Reading the interface of a minibinder and a DUF3224 protein

A tryptophan sits midway along a strand of the target, at a site where the binder lays down both a helix and a strand of its own. The target is a DUF3224 domain-containing protein from Jaapia argillacea MUCL 33604, possibly just one domain of it, and the binder has 72 residues. Every structure and effect described here comes from prediction, not from measurement.

Target sequence: MPSIYTSTVMNKWDEDQTIEDTPRVTPAHAIFDLPEVKGKTATELIMSHLPDGNAAYVYAETITAEDFDGKKGSFIVQGSGIWDGKEHKATGTFEVVEGSGTGELKGIKGKGFSENTPKHGYRFEVTF

Starting binder: GIRVLTESQLEFAVQVLVGEGVKVPPSDELAAILAEEGVEIVPPPARRVRHDRADPETAEAIAHLAEILARR

Backbone model:
Amino acid sequence: MPSIYTSTVMNKWDEDQTIEDTPRVTPAHAIFDLPEVKGKTATELIMSHLPDGNAAYVYAETITAEDFDGKKGSFIVQGSGIWDGKEHKATGTFEVVEGSGTGELKGIKGKGFSENTPKHGYRFEVTF
Amino acid sequence: GIRVLTESQLEFAVQVLVGEGVKVPPSDELAAILAEEGVEIVPPPARRVRHDRADPETAEAIAHLAEILARR
Repeated sequence: MPSIYTSTVMNKWDEDQTIEDTPRVTPAHAIFDLPEVKGKTATELIMSHLPDGNAAYVYAETITAEDFDGKKGSFIVQGSGIWDGKEHKATGTFEVVEGSGTGELKGIKGKGFSENTPKHGYRFEVTF
Repeated sequence: GIRVLTESQLEFAVQVLVGEGVKVPPSDELAAILAEEGVEIVPPPARRVRHDRADPETAEAIAHLAEILARR
């Protein structure tokens, strides 16, 4: 199973912060750039902000890429993670939504992980 | 340089930099560094937060944070 990696570089973040209390649950929308696959995400998140400054989150996002292991297309992942607010690290997992692939990524399935070394990014373990 | 950032502006800039591979110190250490550089961190207004790295003010904040960290 090929292992594909891209860094995730925040491009846009839009979050409802009208409630300042912690704990709180807030919706967010984000775009991440995915340089190593010449792509970007369109991400919808639910953030659970904790009193200690950490967060847990769940999300679904469309990934569009011009060069995902040499292939062009899009697919959807759904996942969850934990944000360590002190160390600025995201740890989590996601799964490809079967049937979501388009173009040359039709049939993509598998899973992936949020990694922090050497950069914040995704490592995919997928088949086509 | 930028002298006042909201908490959300700081977090957005950190998220950009860590995605680009910049090592950002833990939050307590980062706060101390920013205080030494004369940067005040304030809470955001109780409003919807929208950040876009292409926004000139945001880009300047990201660049300023990167410069501060590069000197350390």

That tryptophan is the target's W13. The binder's third strand and adjoining loop pair with the backbone around it, at N11, W13 and E15. The binder's first helix lies against the target's M10, W83, H88 and H120, and the stretch after that helix reaches K86 and E87. Each round edits the best design so far and is compared with it.

1. What does R53W do in the loop after the binder's third strand? It is expected to hurt greatly. The binder's R53 lies against the target's N11 and shares a backbone hydrogen bond with it, whereas the tryptophan variant has no reliably predicted binding position. A broad, rigid ring may fit poorly where a flexible, charged chain lay. Arginine stays.

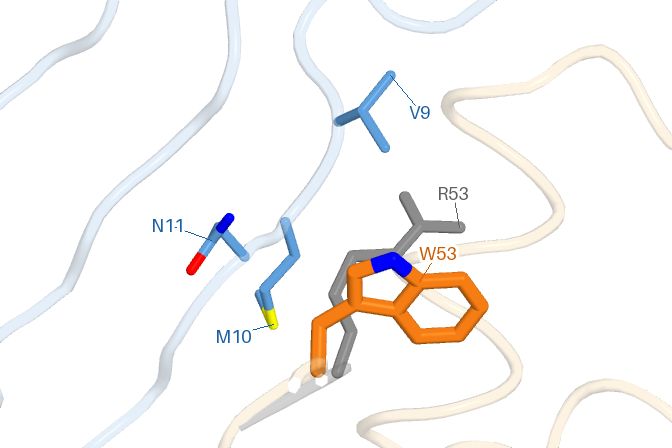
R53W near the target's V9, M10 and N11, with the old side chain in gray, the new one in orange and target residues in blue. Throughout, dashed lines are the polar contacts of just the one model drawn; only those that persist from model to model count as bonds in the text.

2. How does E20R, a charge reversal in the binder's first helix, fare? It comes out ahead in the prediction and is carried forward. Glutamate rests against the target's V9, while arginine only grazes V9 and K119. Elsewhere, the binder's R47 settles against the target's T18, and its R53 gains a hydrogen bond to the M10 backbone and a salt bridge with D33, although its R48 loses some packing with D14. The benefit may therefore come from adjustments across the interface.

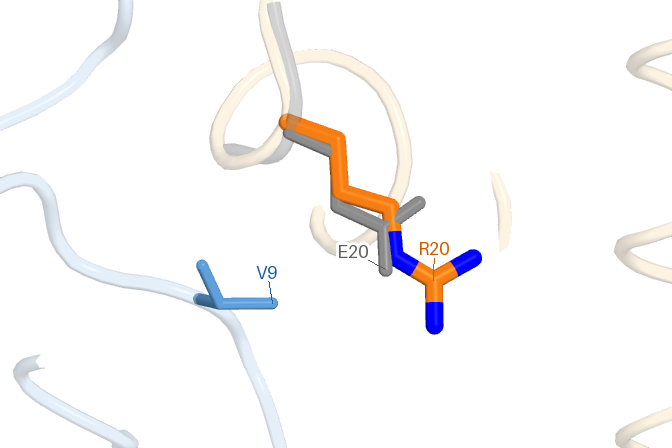
E20R beside the target's V9.

3. What happens with R47Y, in the loop leading into the binder's third strand? The predicted effect is negative. Arginine lies against the target's T18 and makes a backbone hydrogen bond with Q17, while tyrosine keeps only a faint touch on Q17. The ring probably makes it harder for the two backbones to meet. The edit is dropped.

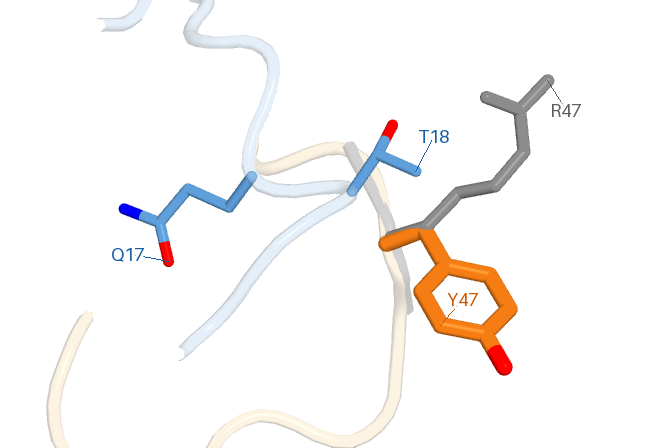
R47Y with the target's Q17 and T18.

4. Where does R20N, a shorter, neutral side chain in the first helix, leave the design? It falls behind in the prediction, so arginine remains. Asparagine sits more closely against the target's V9 than arginine does, but the binder's R53 loses its hydrogen bond to the M10 backbone. Both glutamate and asparagine lean on V9 and both trail arginine, which suggests that this contact is not what decides the position.

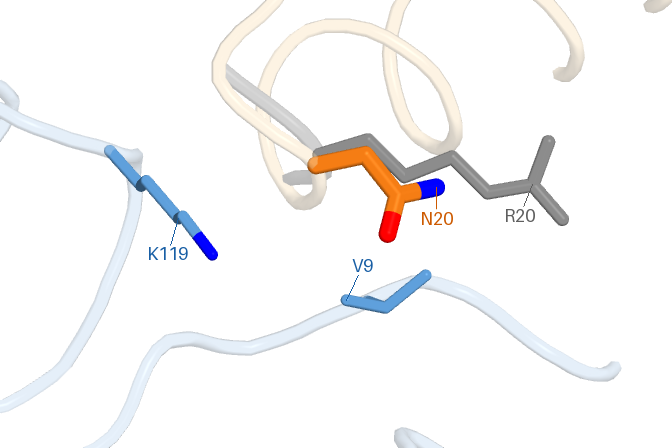
R20N near the target's V9 and K119.

5. What comes of P26R, in the loop before the binder's second helix? Predicted affinity is essentially unchanged, and proline is retained. Both side chains rest against the target's E87, and arginine adds a salt bridge to it. An exposed charge pair competes with water, and any small gain may be offset by losing proline's rigidity.

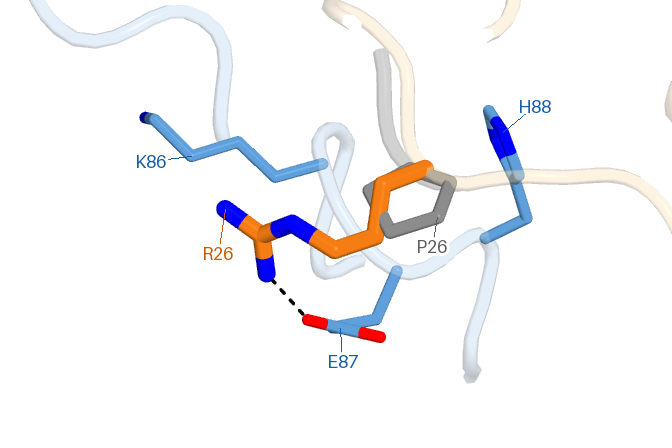
P26R beside the target's K86, E87 and H88.

6. How does G19S play out in the binder's first helix? It is expected to reduce affinity sharply and is discarded. Glycine skims the target's S7, T8, V9, K119 and H120. Serine presses against V9 and hydrogen bonds to the M10 backbone, and the binder's D28 gains a salt bridge with the target's K86. However, hydrogen bonds from the binder's E11 to W83 and from its V18 backbone to H120 disappear. Even a small side chain here seems to shift the helix out of place.

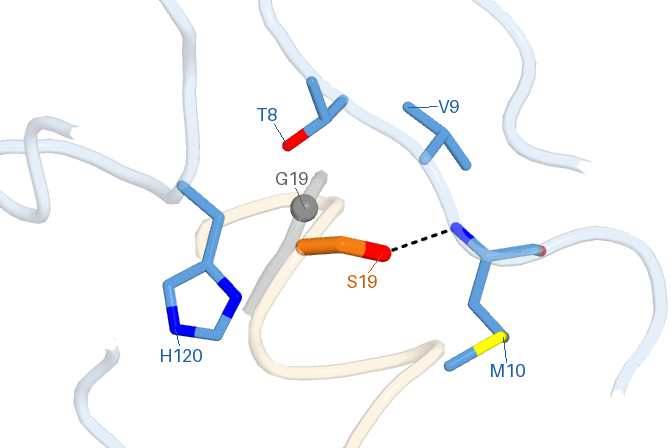
G19S among the target's T8, V9, M10 and H120.

7. What is the effect of V14Q, earlier in the same helix? The variant comes out far behind in the prediction, and valine stays. Valine lies against the ring of the target's H88. Glutamine hydrogen bonds to that histidine instead, and the binder's S27 gains a hydrogen bond to the target's G85 backbone. These new bonds apparently cannot replace a compact nonpolar contact, perhaps because polar groups must shed water to form them.

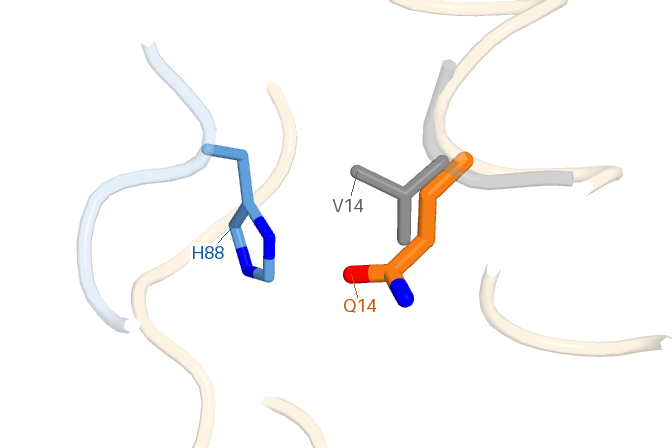
V14Q next to the target's H88.

8. What follows from making I2P, near the binder's N terminus, together with A32R, in its second helix? The pair is expected to help, and both edits join the best design so far. Neither position holds a lasting contact with the target, before or after. The contacts do not explain the gain, and it cannot be assigned to either edit alone.

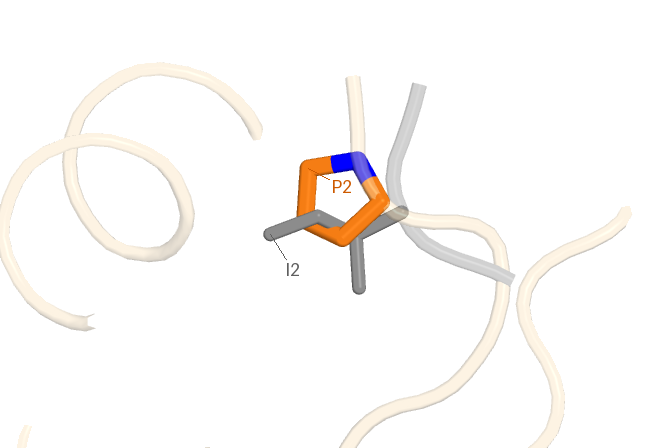
I2P, with no target residue close enough to be drawn.

9. How does the binder's third strand take R50F? The edit is expected to hurt and is set aside. Arginine lies along the target's D14 and forms a salt bridge with it, while phenylalanine keeps only the packing. An aromatic ring cannot balance aspartate's charge, which is the likely cost.

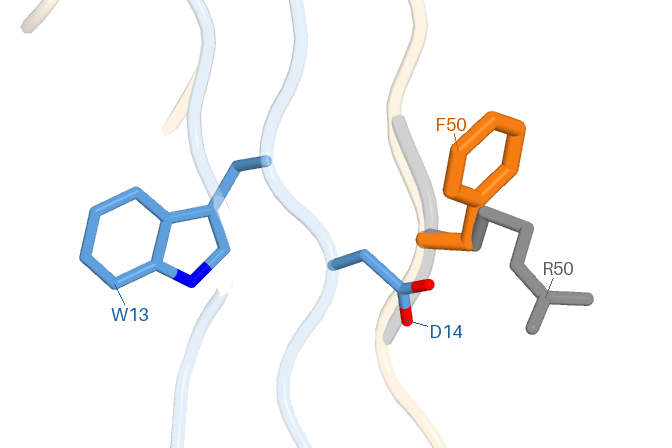
R50F with the target's W13 and D14.

10. What if F12Q in the first helix is combined with H51I in the third strand? The predicted effect is strongly negative, and neither edit is kept. The binder's F12 covers the target's M10, N11, K12 and W13, and its H51 pairs with the W13 backbone. With both changed, the model cannot place the binder with confidence. Losing the aromatic cover is a plausible cause, but this round cannot separate the edits.

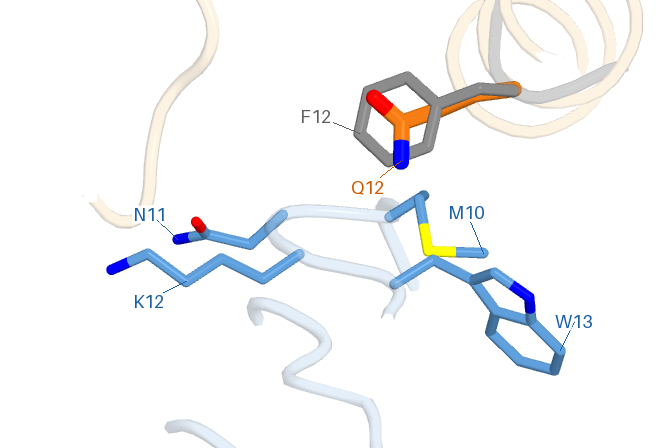
F12Q near the target's M10, N11, K12 and W13, with the variant laid onto the earlier design's pose.

11. What does R47G bring to the loop before the third strand? It is expected to enhance affinity and becomes part of the best design so far. By this stage arginine only brushes the target's E15, D16, Q17 and T18, and its earlier backbone hydrogen bond with Q17 is absent. Glycine restores that bond. Since tyrosine also lacked it, the position seems to benefit more from backbone freedom than from a large side chain.

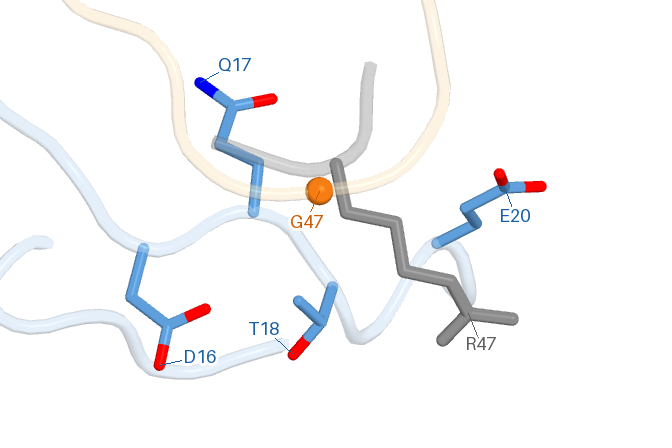
R47G near the target's D16, Q17, T18 and E20.

12. What does V24I do in the loop after the binder's first helix? The prediction is about level, so valine is kept. Both side chains rest against the target's H88. Either branched, nonpolar residue appears to serve, and the extra carbon finds no new partner.

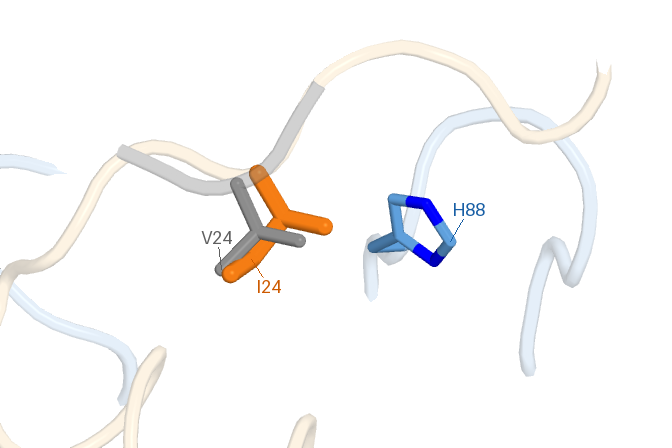
V24I beside the target's H88.

13. How do G19W in the first helix and H51Q in the third strand fare together? They are expected to hurt severely and are not adopted. Beforehand, the binder's G19 sits lightly against the target's S7 to V9, K119 and H120, and its H51 bonds to the W13 backbone. Afterward, no dependable complex is predicted. Tryptophan crowding the helix would fit the serine result, though H51Q may also contribute.

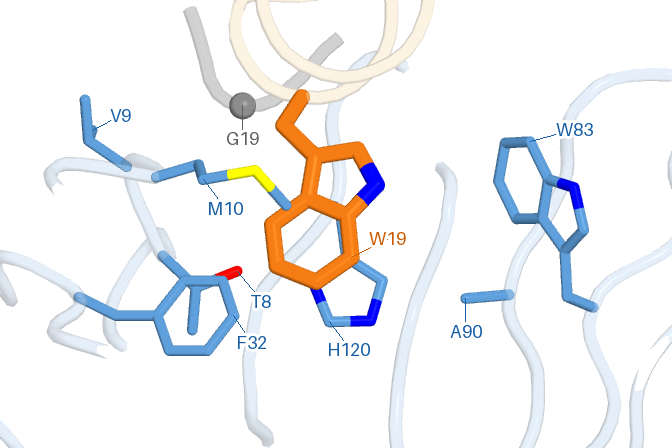
G19W among the target's T8, V9, M10, F32, W83, A90 and H120.

14. What is the result of V49I, within the binder's third strand? It makes no clear difference to predicted affinity, and valine remains. Each residue pairs with the backbone of the target's E15 and lies against Q17. Both suit a strand well, which probably explains why they are interchangeable.

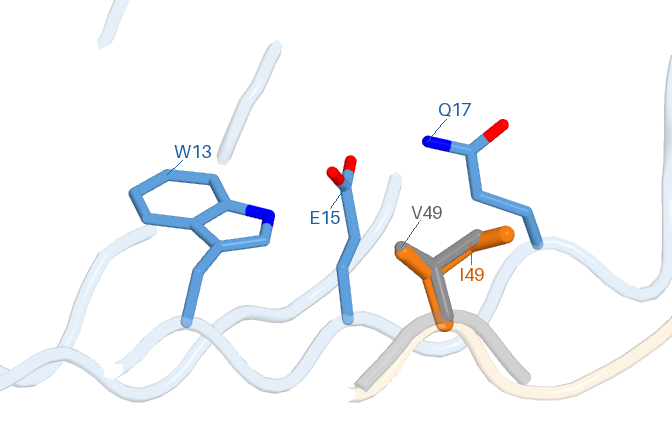
V49I with the target's W13, E15 and Q17.

15. What happens when F12L in the first helix accompanies R53Y in the loop after the third strand? The pair comes out far behind in the prediction and is dropped. The binder's F12 spans the target's M10 to W13, while its R53 hydrogen bonds to the M10 and N11 backbone and pairs with the charge of D33. The variant has no trustworthy placement on the target. Leucine offers less surface and tyrosine has no positive charge, so either could be responsible, although round 1 also argues against a ring at position 53.

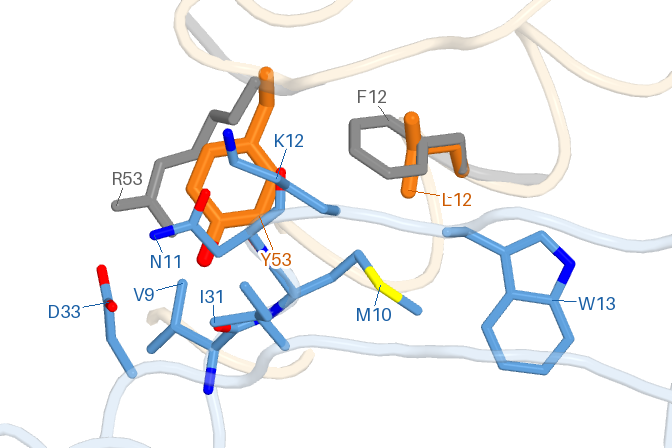
R53Y and F12L near the target's M10, N11, K12, W13 and D33, with the variant laid onto the earlier design's pose.

16. How does the first helix respond to E11S with V16P? The predicted effect is large and negative, and both edits are left out. The binder's E11 now only grazes the target's W83, while its V16 rests against M10. After the edits, the binder's position is too uncertain to read contacts from. Proline lacks the backbone NH that a helix needs, making it the likelier culprit, but it is not tested alone.

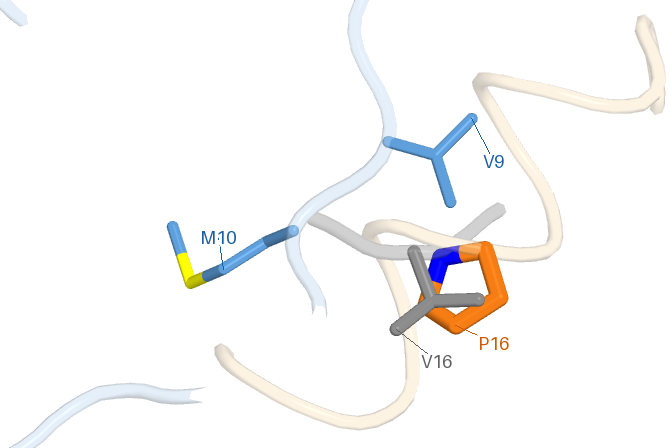
V16P beside the target's V9 and M10.

The best design overall is the one from round 11, which carries I2P, E20R, A32R and R47G. It comes out far ahead of the starting binder in the prediction, and its interface is modelled with confidence.

Final binder: GPRVLTESQLEFAVQVLVGRGVKVPPSDELARILAEEGVEIVPPPAGRVRHDRADPETAEAIAHLAEILARR

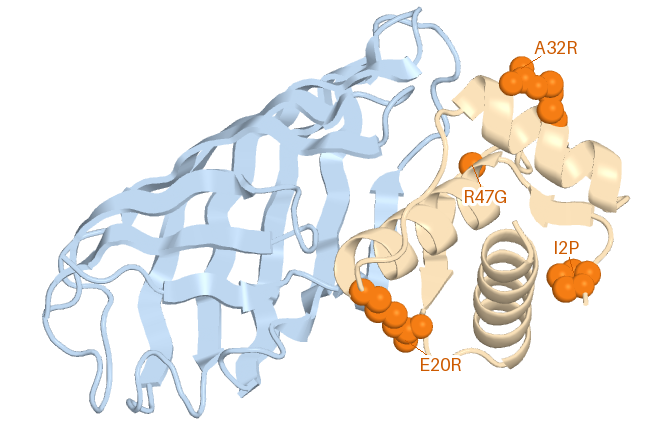
The final complex, with the target in pale blue, the binder in pale orange and the side chains that differ from the start as orange spheres.

So what does this target want? The predictions favor a binder strand that pairs with the target's backbone at N11, W13, E15 and Q17, entered through a glycine at binder position 47. Complementary charges line it: the binder's R48 and R50 meet the target's D14, its D52 meets K12, and its R53 meets D33. Aromatic replacements at binder positions 47, 50 and 53 are disfavored.

On the helix side, the predictions favor glycine at binder position 19, arginine at 20, and compact nonpolar side chains at 14 and 24 against the target's H88. The binder's F12, over the target's M10 to W13, and its V16, against M10, are worth preserving along with H51 in the strand, though these are changed only in paired edits. Binder positions 24 and 49 accept valine or isoleucine, and 26 accepts proline or arginine. What to avoid, by these predictions, is a side chain at 19, glutamine at 14, probably a proline within the helix, and any new hydrogen bond that comes at the cost of the existing fit.